The target is a SUKH superfamily protein from Desmospora activa.

Target sequence: MQWENGEKLDDHLIREMERYFGFRLPLDFVNVVKQYDGGRPVQYFFDYDRRKRVMFGELLSFNPNKKFNAVSAYGSLYEDEDIELPKELVPFALDPAGNLYCFDYSQDNIRPSVVFVDHEGSEDVDYICDTFTDLVNKLYLDR

Starting binder: NDDDDEEDEELVRQLVRMKRYILRLARKGFDVERQERFFERVVAFAEKNPRLARLISQVRKILQ

Computed backbone of the complex, before any changes:
Amino acid sequence: MQWENGEKLDDHLIREMERYFGFRLPLDFVNVVKQYDGGRPVQYFFDYDRRKRVMFGELLSFNPNKKFNAVSAYGSLYEDEDIELPKELVPFALDPAGNLYCFDYSQDNIRPSVVFVDHEGSEDVDYICDTFTDLVNKLYLDR
Amino acid sequence: NDDDDEEDEELVRQLVRMKRYILRLARKGFDVERQERFFERVVAFAEKNPRLARLISQVRKILQ
Repeated sequence: MQWENGEKLDDHLIREMERYFGFRLPLDFVNVVKQYDGGRPVQYFFDYDRRKRVMFGELLSFNPNKKFNAVSAYGSLYEDEDIELPKELVPFALDPAGNLYCFDYSQDNIRPSVVFVDHEGSEDVDYICDTFTDLVNKLYLDR
Repeated sequence: NDDDDEEDEELVRQLVRMKRYILRLARKGFDVERQERFFERVVAFAEKNPRLARLISQVRKILQ
């Protein structure tokens, strides 16, 4: 997978983010973020369940020194809503409309699944797939 | 067929949601240049399909 607009990120900053969230980030995700923090995949459509042409947007930054990052994103986007993101959900990406892709640690605090959180809808947590790599492998541009 | 029409309509709804999101970011003082470029890329891709181009024209005022 090719990534646009990303920046290299040092491991120690990623570990700082892990300390903040209280979870270890998946290795496959860390390997991408080290090279392409805040990046966007070139292929950005995917299908899951009965939904087609769902869009992946961009990675949230895992650099704690950026004003907008994975820690601050939910509050910055939805501060005027009286809803908090569950602690077991670690946001790692946005769709292009500002909804969240999260790692979901609620069932396994070592190996999270990938879920989608729609801020406009019922606030339901939609299961997408088992791993970050599984999500990346679903991406396409033209079918 | 009906499945293709619903996918096209959903893509147009997503474009409207993207524009609303960009406007919200701008109100909060974020630089939206990256988001606007991506939005324009998706619109350009969508307009290659005649059905999508027609649907997009119907909401053009919102998308500007």

All structures and outcomes here come from computation, and no affinity has been measured.

The first mutant is Y21->L/R34->T/V42->Y. In helix 1, Y21 lies against target L77 and P96 to G98. In helix 2, R34 bonds to target G38 and E58, and V42 meets target Y44 and M55. Predicted binding is much weaker than at the start. No reliable pose emerges, so the cause cannot be localized.

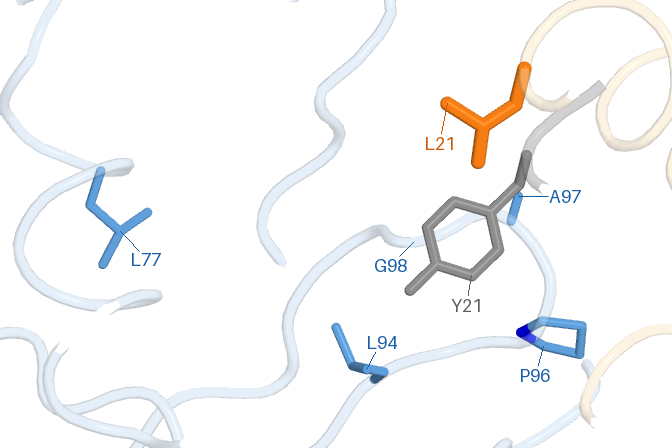
Y21->L near target L77, P96, A97 and G98, with the old side chain gray, the new one orange and the target blue. Throughout, dashed lines are the polar contacts of just the one model drawn; the text goes by what most predictions agree on, which may be fewer bonds.

M18->Q/F30->V/R41->E alters a helix 1 contact with target M55 and P96, a loop contact with target F68, and a helix 2 salt bridge to target E4. Predicted affinity is essentially unchanged, and the starting binder remains the current lead. Q18 keeps only P96, V30 loses its contact, and E41 pairs with target R40 while facing the like charge of E4. Gains and losses may cancel.

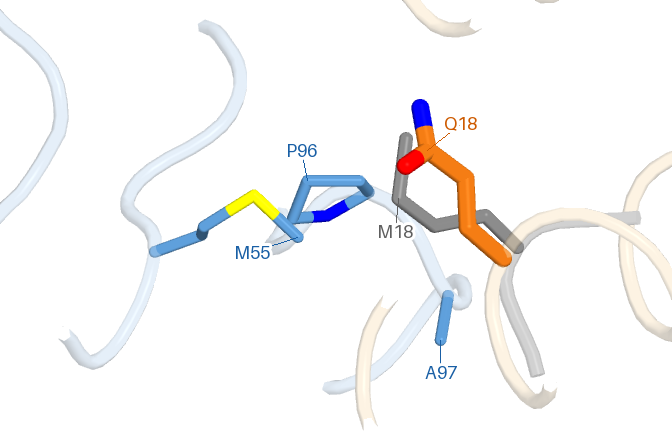
M18->Q beside target M55, P96 and A97.

F30->V/Q35->K/F45->H combines the same loop swap with two in helix 2, where Q35 grazes target E58 and binder F45 rests on the target's own F45. Predicted binding is stronger, and this mutant becomes the current lead. V30 contacts target K67 and F68, while K35 forms a salt bridge with E58 and lies along F68. H45 meets target L141 and hydrogen-bonds to D142, and binder R24 gains a salt bridge to target E120. The added polar pairings plausibly help, though no swap is isolated.

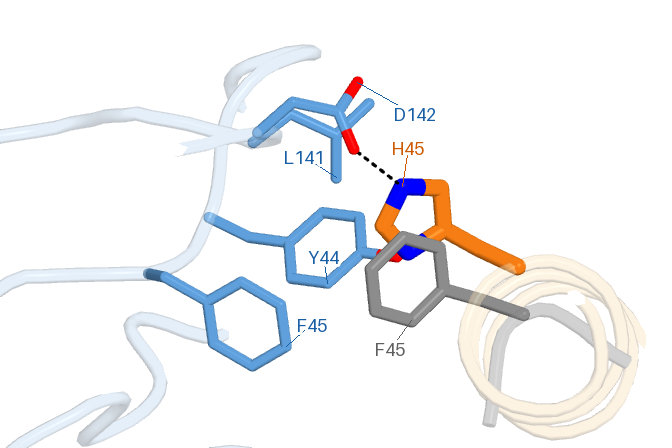
F45->H among target Y44, F45, L141 and D142.

In D8->E/Q14->N/R41->A, helix 1 residue D8 starts out paired with target R53, Q14 bonds to the R53 backbone and contacts target M55, and R41 pairs with target E4. The predicted effect is strongly negative. All these polar links disappear. Asparagine is probably too short to replace Q14, and alanine cannot form a salt bridge.

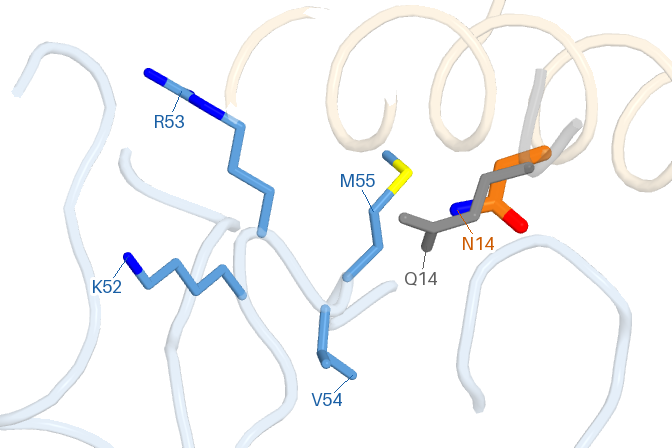
Q14->N beside target K52 to M55.

E7->R/Q14->F replaces two helix 1 residues that hydrogen-bond to the target R53 backbone, with E7 also touching target K52. Predicted affinity falls far below that of the current lead. R7 retains K52, and F14 spreads over target M55 and D95 to A97, but both hydrogen bonds are gone. Extra packing apparently cannot replace them, and arginine may suit this basic loop poorly.

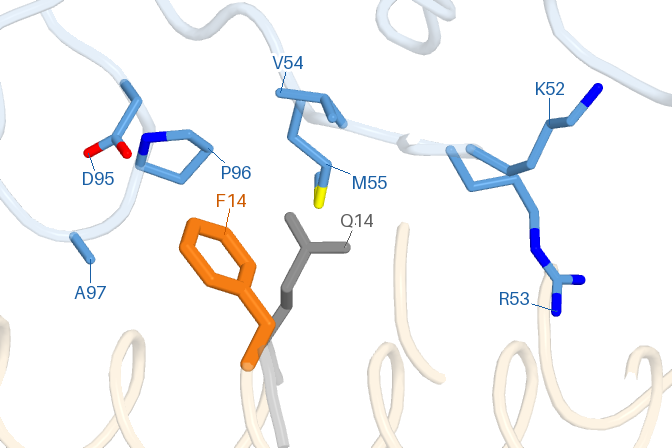
Q14->F between target K52 to M55 and D95 to A97.

L15->Y/R17->Q/L25->R lies within helix 1: L15 has no stable target contact, R17 brushes target A97, and L25 sits on target F68. Binding is predicted to be much weaker. Q17 still brushes A97, and Y15 reaches target M55, but R25 nearly loses F68. Binder M18 loses M55, and the E7 and D8 bonds to target R53 vanish. Crowding by tyrosine and lost hydrophobic cover on F68 could both contribute.

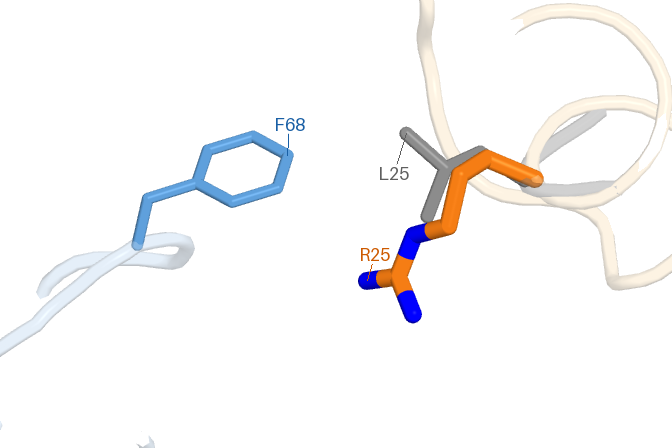
L25->R next to target F68.

E7->I/L52->A changes the helix 1 contact with target K52 and R53, along with a helix 3 leucine that skims R53. Predicted affinity is lower. I7 lies against both basic residues, A52 makes no lasting contact, and binder D8 loses its salt bridge. This loop seems to favor acidic partners over hydrophobic ones.

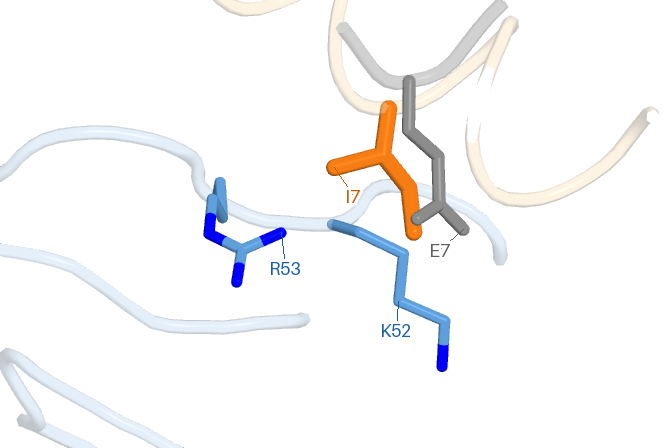
E7->I beside target K52 and R53.

R17->V/R34->Y/V42->W replaces residues that touch target A97 (lightly), N5 and G38, and Y44, respectively. The predicted effect is negative. The binder shifts: V17 loses contact, Y34 meets target F68 and S76, and W42 contacts target Y44, F45, M55 and P96 and bonds to the F56 backbone. Binder Q14 loses its hydrogen bond to target R53, suggesting that the bulky rings fit at the expense of existing contacts.

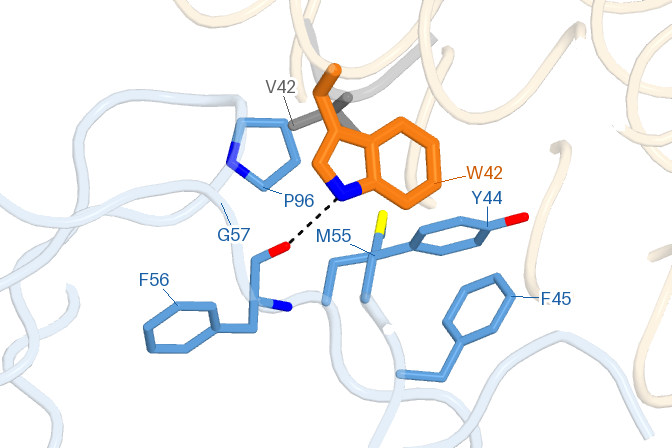
V42->W near target Y44, F45, M55, F56 and P96, with the old binder laid onto the new pose.

V42->L/H45->V alters the helix 2 contacts with target Y44 and with target L141 and D142. Predicted binding weakens sharply. L42 adds target M55 as binder M18 loses it, and V45 no longer holds the target. Losing the histidine's reach and hydrogen bond is a likely cause, though the larger leucine may share responsibility.

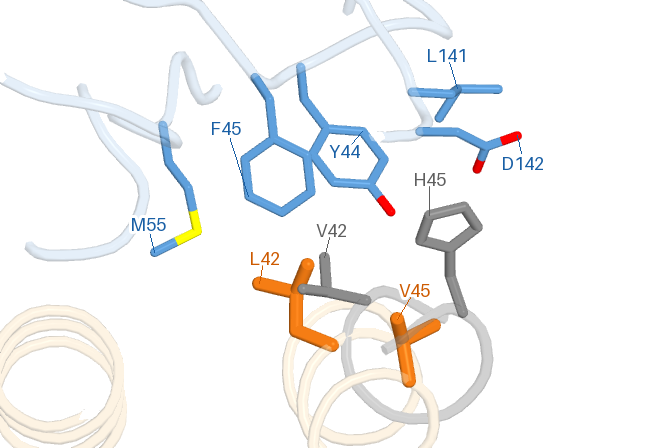
V42->L/H45->V among target Y44, F45, M55, L141 and D142.

V30->A/F38->W/V42->T involves the loop contact with target K67 and F68, the helix 2 ring set against target R40, Y44 and P96, and the valine on Y44. Predicted affinity is far lower. No dependable pose is found. Tryptophan may overfill its site while the other swaps reduce hydrophobic contact.

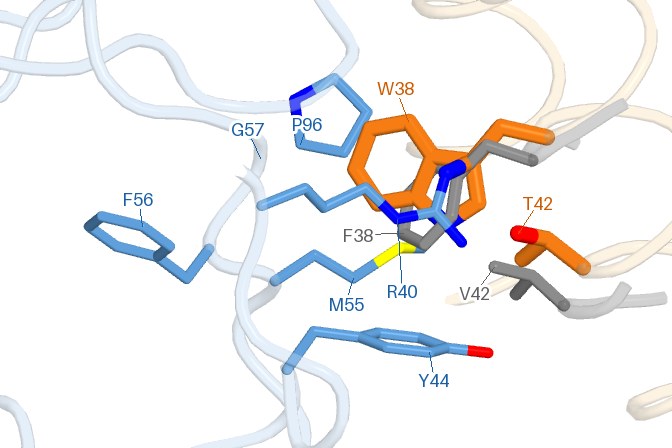
F38->W/V42->T near target R40, Y44, M55 and P96.

E7->Y/M18->F puts aromatic rings into helix 1, where E7 engages target K52 and R53 and M18 touches target M55 and P96. The result is much weaker predicted binding. Y7 contacts R53 without the hydrogen bond, and F18 keeps only P96. Because Q18 also lost M55 in a neutral mutant, the missing acid or the rings' bulk is a likelier explanation.

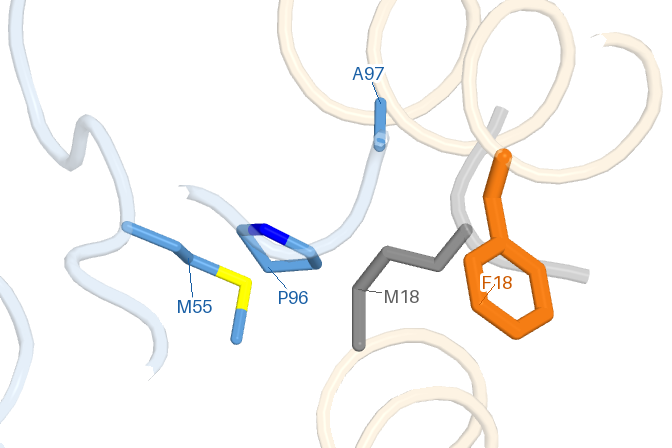
M18->F beside target M55, P96 and A97.

R17->K/F38->L exchanges a marginal contact with target A97 and the ring on target R40, Y44 and P96. A large negative effect is predicted. K17 behaves much like arginine, whereas L38 keeps only R40, and binder R24 loses target E120. The missing aromatic packing is the most plausible cause.

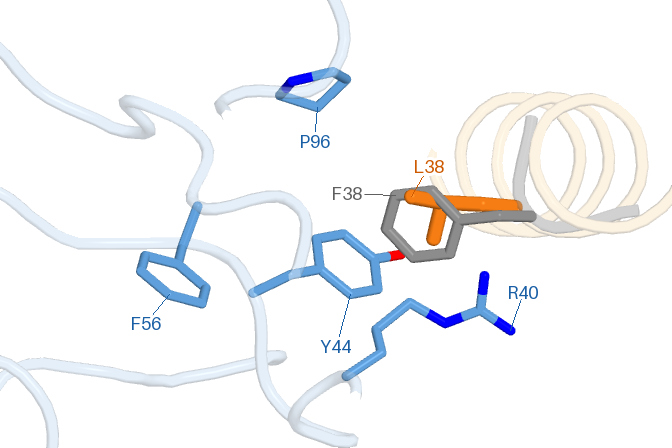
F38->L among target R40, Y44, F56 and P96.

L15->I/V59->N changes residues in helices 1 and 3, neither in regular contact with the target. Predicted affinity is higher, and both swaps pass into the current lead. I15 just reaches target M55, binder M18 loses that contact, and N59 stays off the interface. These contacts do not explain the gain.

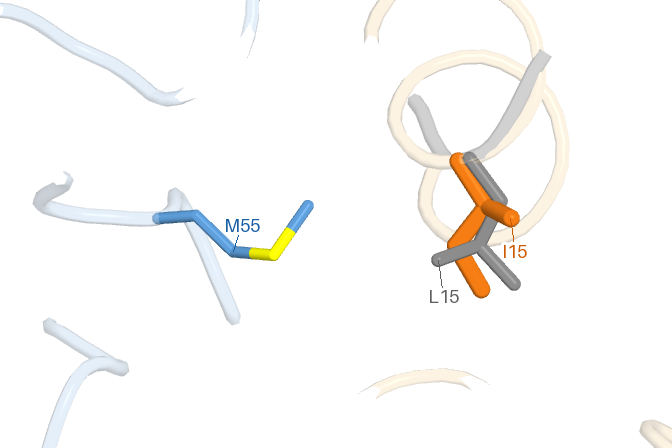
L15->I near target M55.

L25->W/F38->N/V42->W replaces the hydrophobic residues on target F68, on R40, Y44 and P96, and on Y44 and M55. Relative to the current lead, predicted binding is far weaker. The complex has no reliable pose, perhaps because the ring at 38 is removed while two other contacts are enlarged.

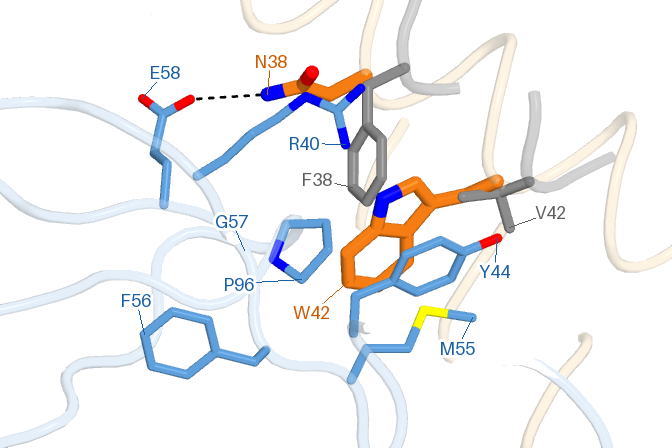
F38->N/V42->W near target R40, Y44, M55 and P96.

In R17->Y/M18->P/R34->Q, the original residues lie near the like-charged target R51, on target P96 and on target N5, respectively. Predicted affinity drops steeply. Placement of the binder is uncertain, and proline may disrupt helix 1.

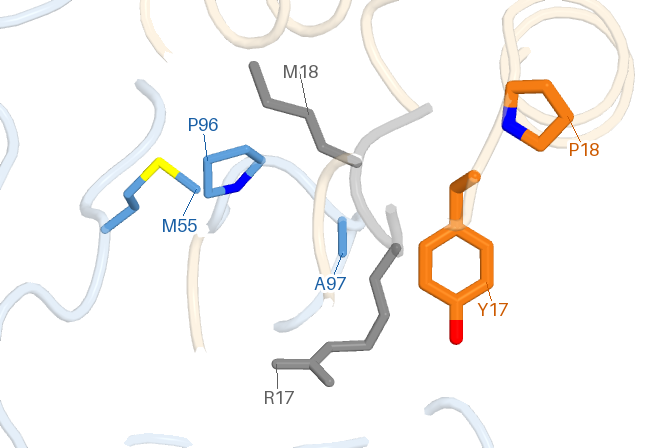
M18->P/R17->Y near target M55, P96 and A97, with the mutant laid onto the earlier pose.

L11->D/R17->M/R41->Y changes a helix 1 leucine on target F45 and R53, the arginine near target R51, and the salt bridge to target E4. The predicted effect is heavily negative. No trustworthy pose results. Placing a charge against F45 and removing the salt bridge could each be costly.

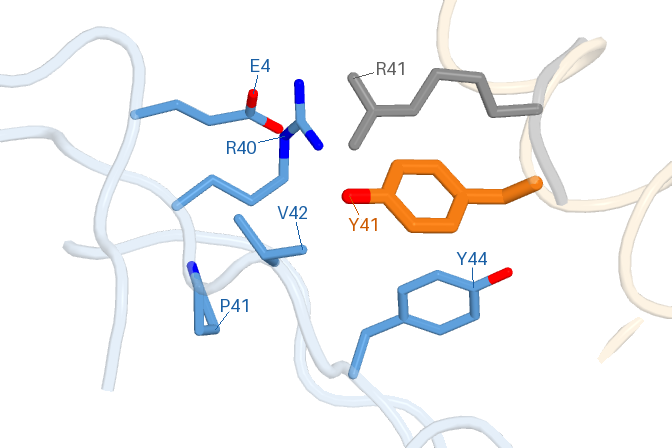
R41->Y near target E4, R40 and Y44, with the mutant laid onto the earlier pose.

The best design carries L15->I/F30->V/Q35->K/F45->H/V59->N. Its interface is modelled with confidence, and its predicted binding is much stronger than that of the starting binder.

Final binder: NDDDDEEDEELVRQIVRMKRYILRLARKGVDVERKERFFERVVAHAEKNPRLARLISQNRKILQ

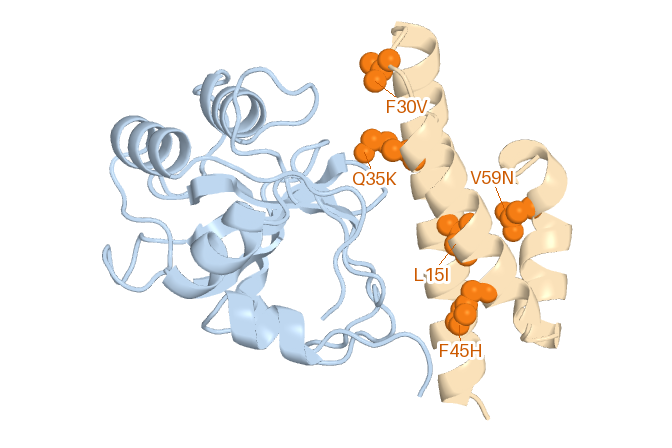
The final complex, with the target pale blue, the binder pale orange and the changed side chains as orange spheres.

The predictions favor a hydrophobic center flanked by matched polar groups, although combined swaps leave individual preferences tentative. At the center, they favor phenylalanine at binder position 38 against target R40, Y44 and P96, and a compact valine at 42 against Y44 and M55. L11, M18 and Y21 extend this surface over target F45 and P96 to G98, while L25 and V30 cover target F68.

Around it, the favored binder has acids at 7 and 8 for the target K52 and R53 loop, and glutamine at 14 for the nearby backbone. R24, K35 and R41 pair with target E120, E58 and E4, though an acid at 41 can use target R40 instead. Histidine at 45 reaches target L141 and D142. The predictions argue against replacing F38, enlarging V42, putting proline in helix 1, charging the hydrophobic contacts, or trading the polar bonds at 7, 14 and 45 for nonpolar side chains.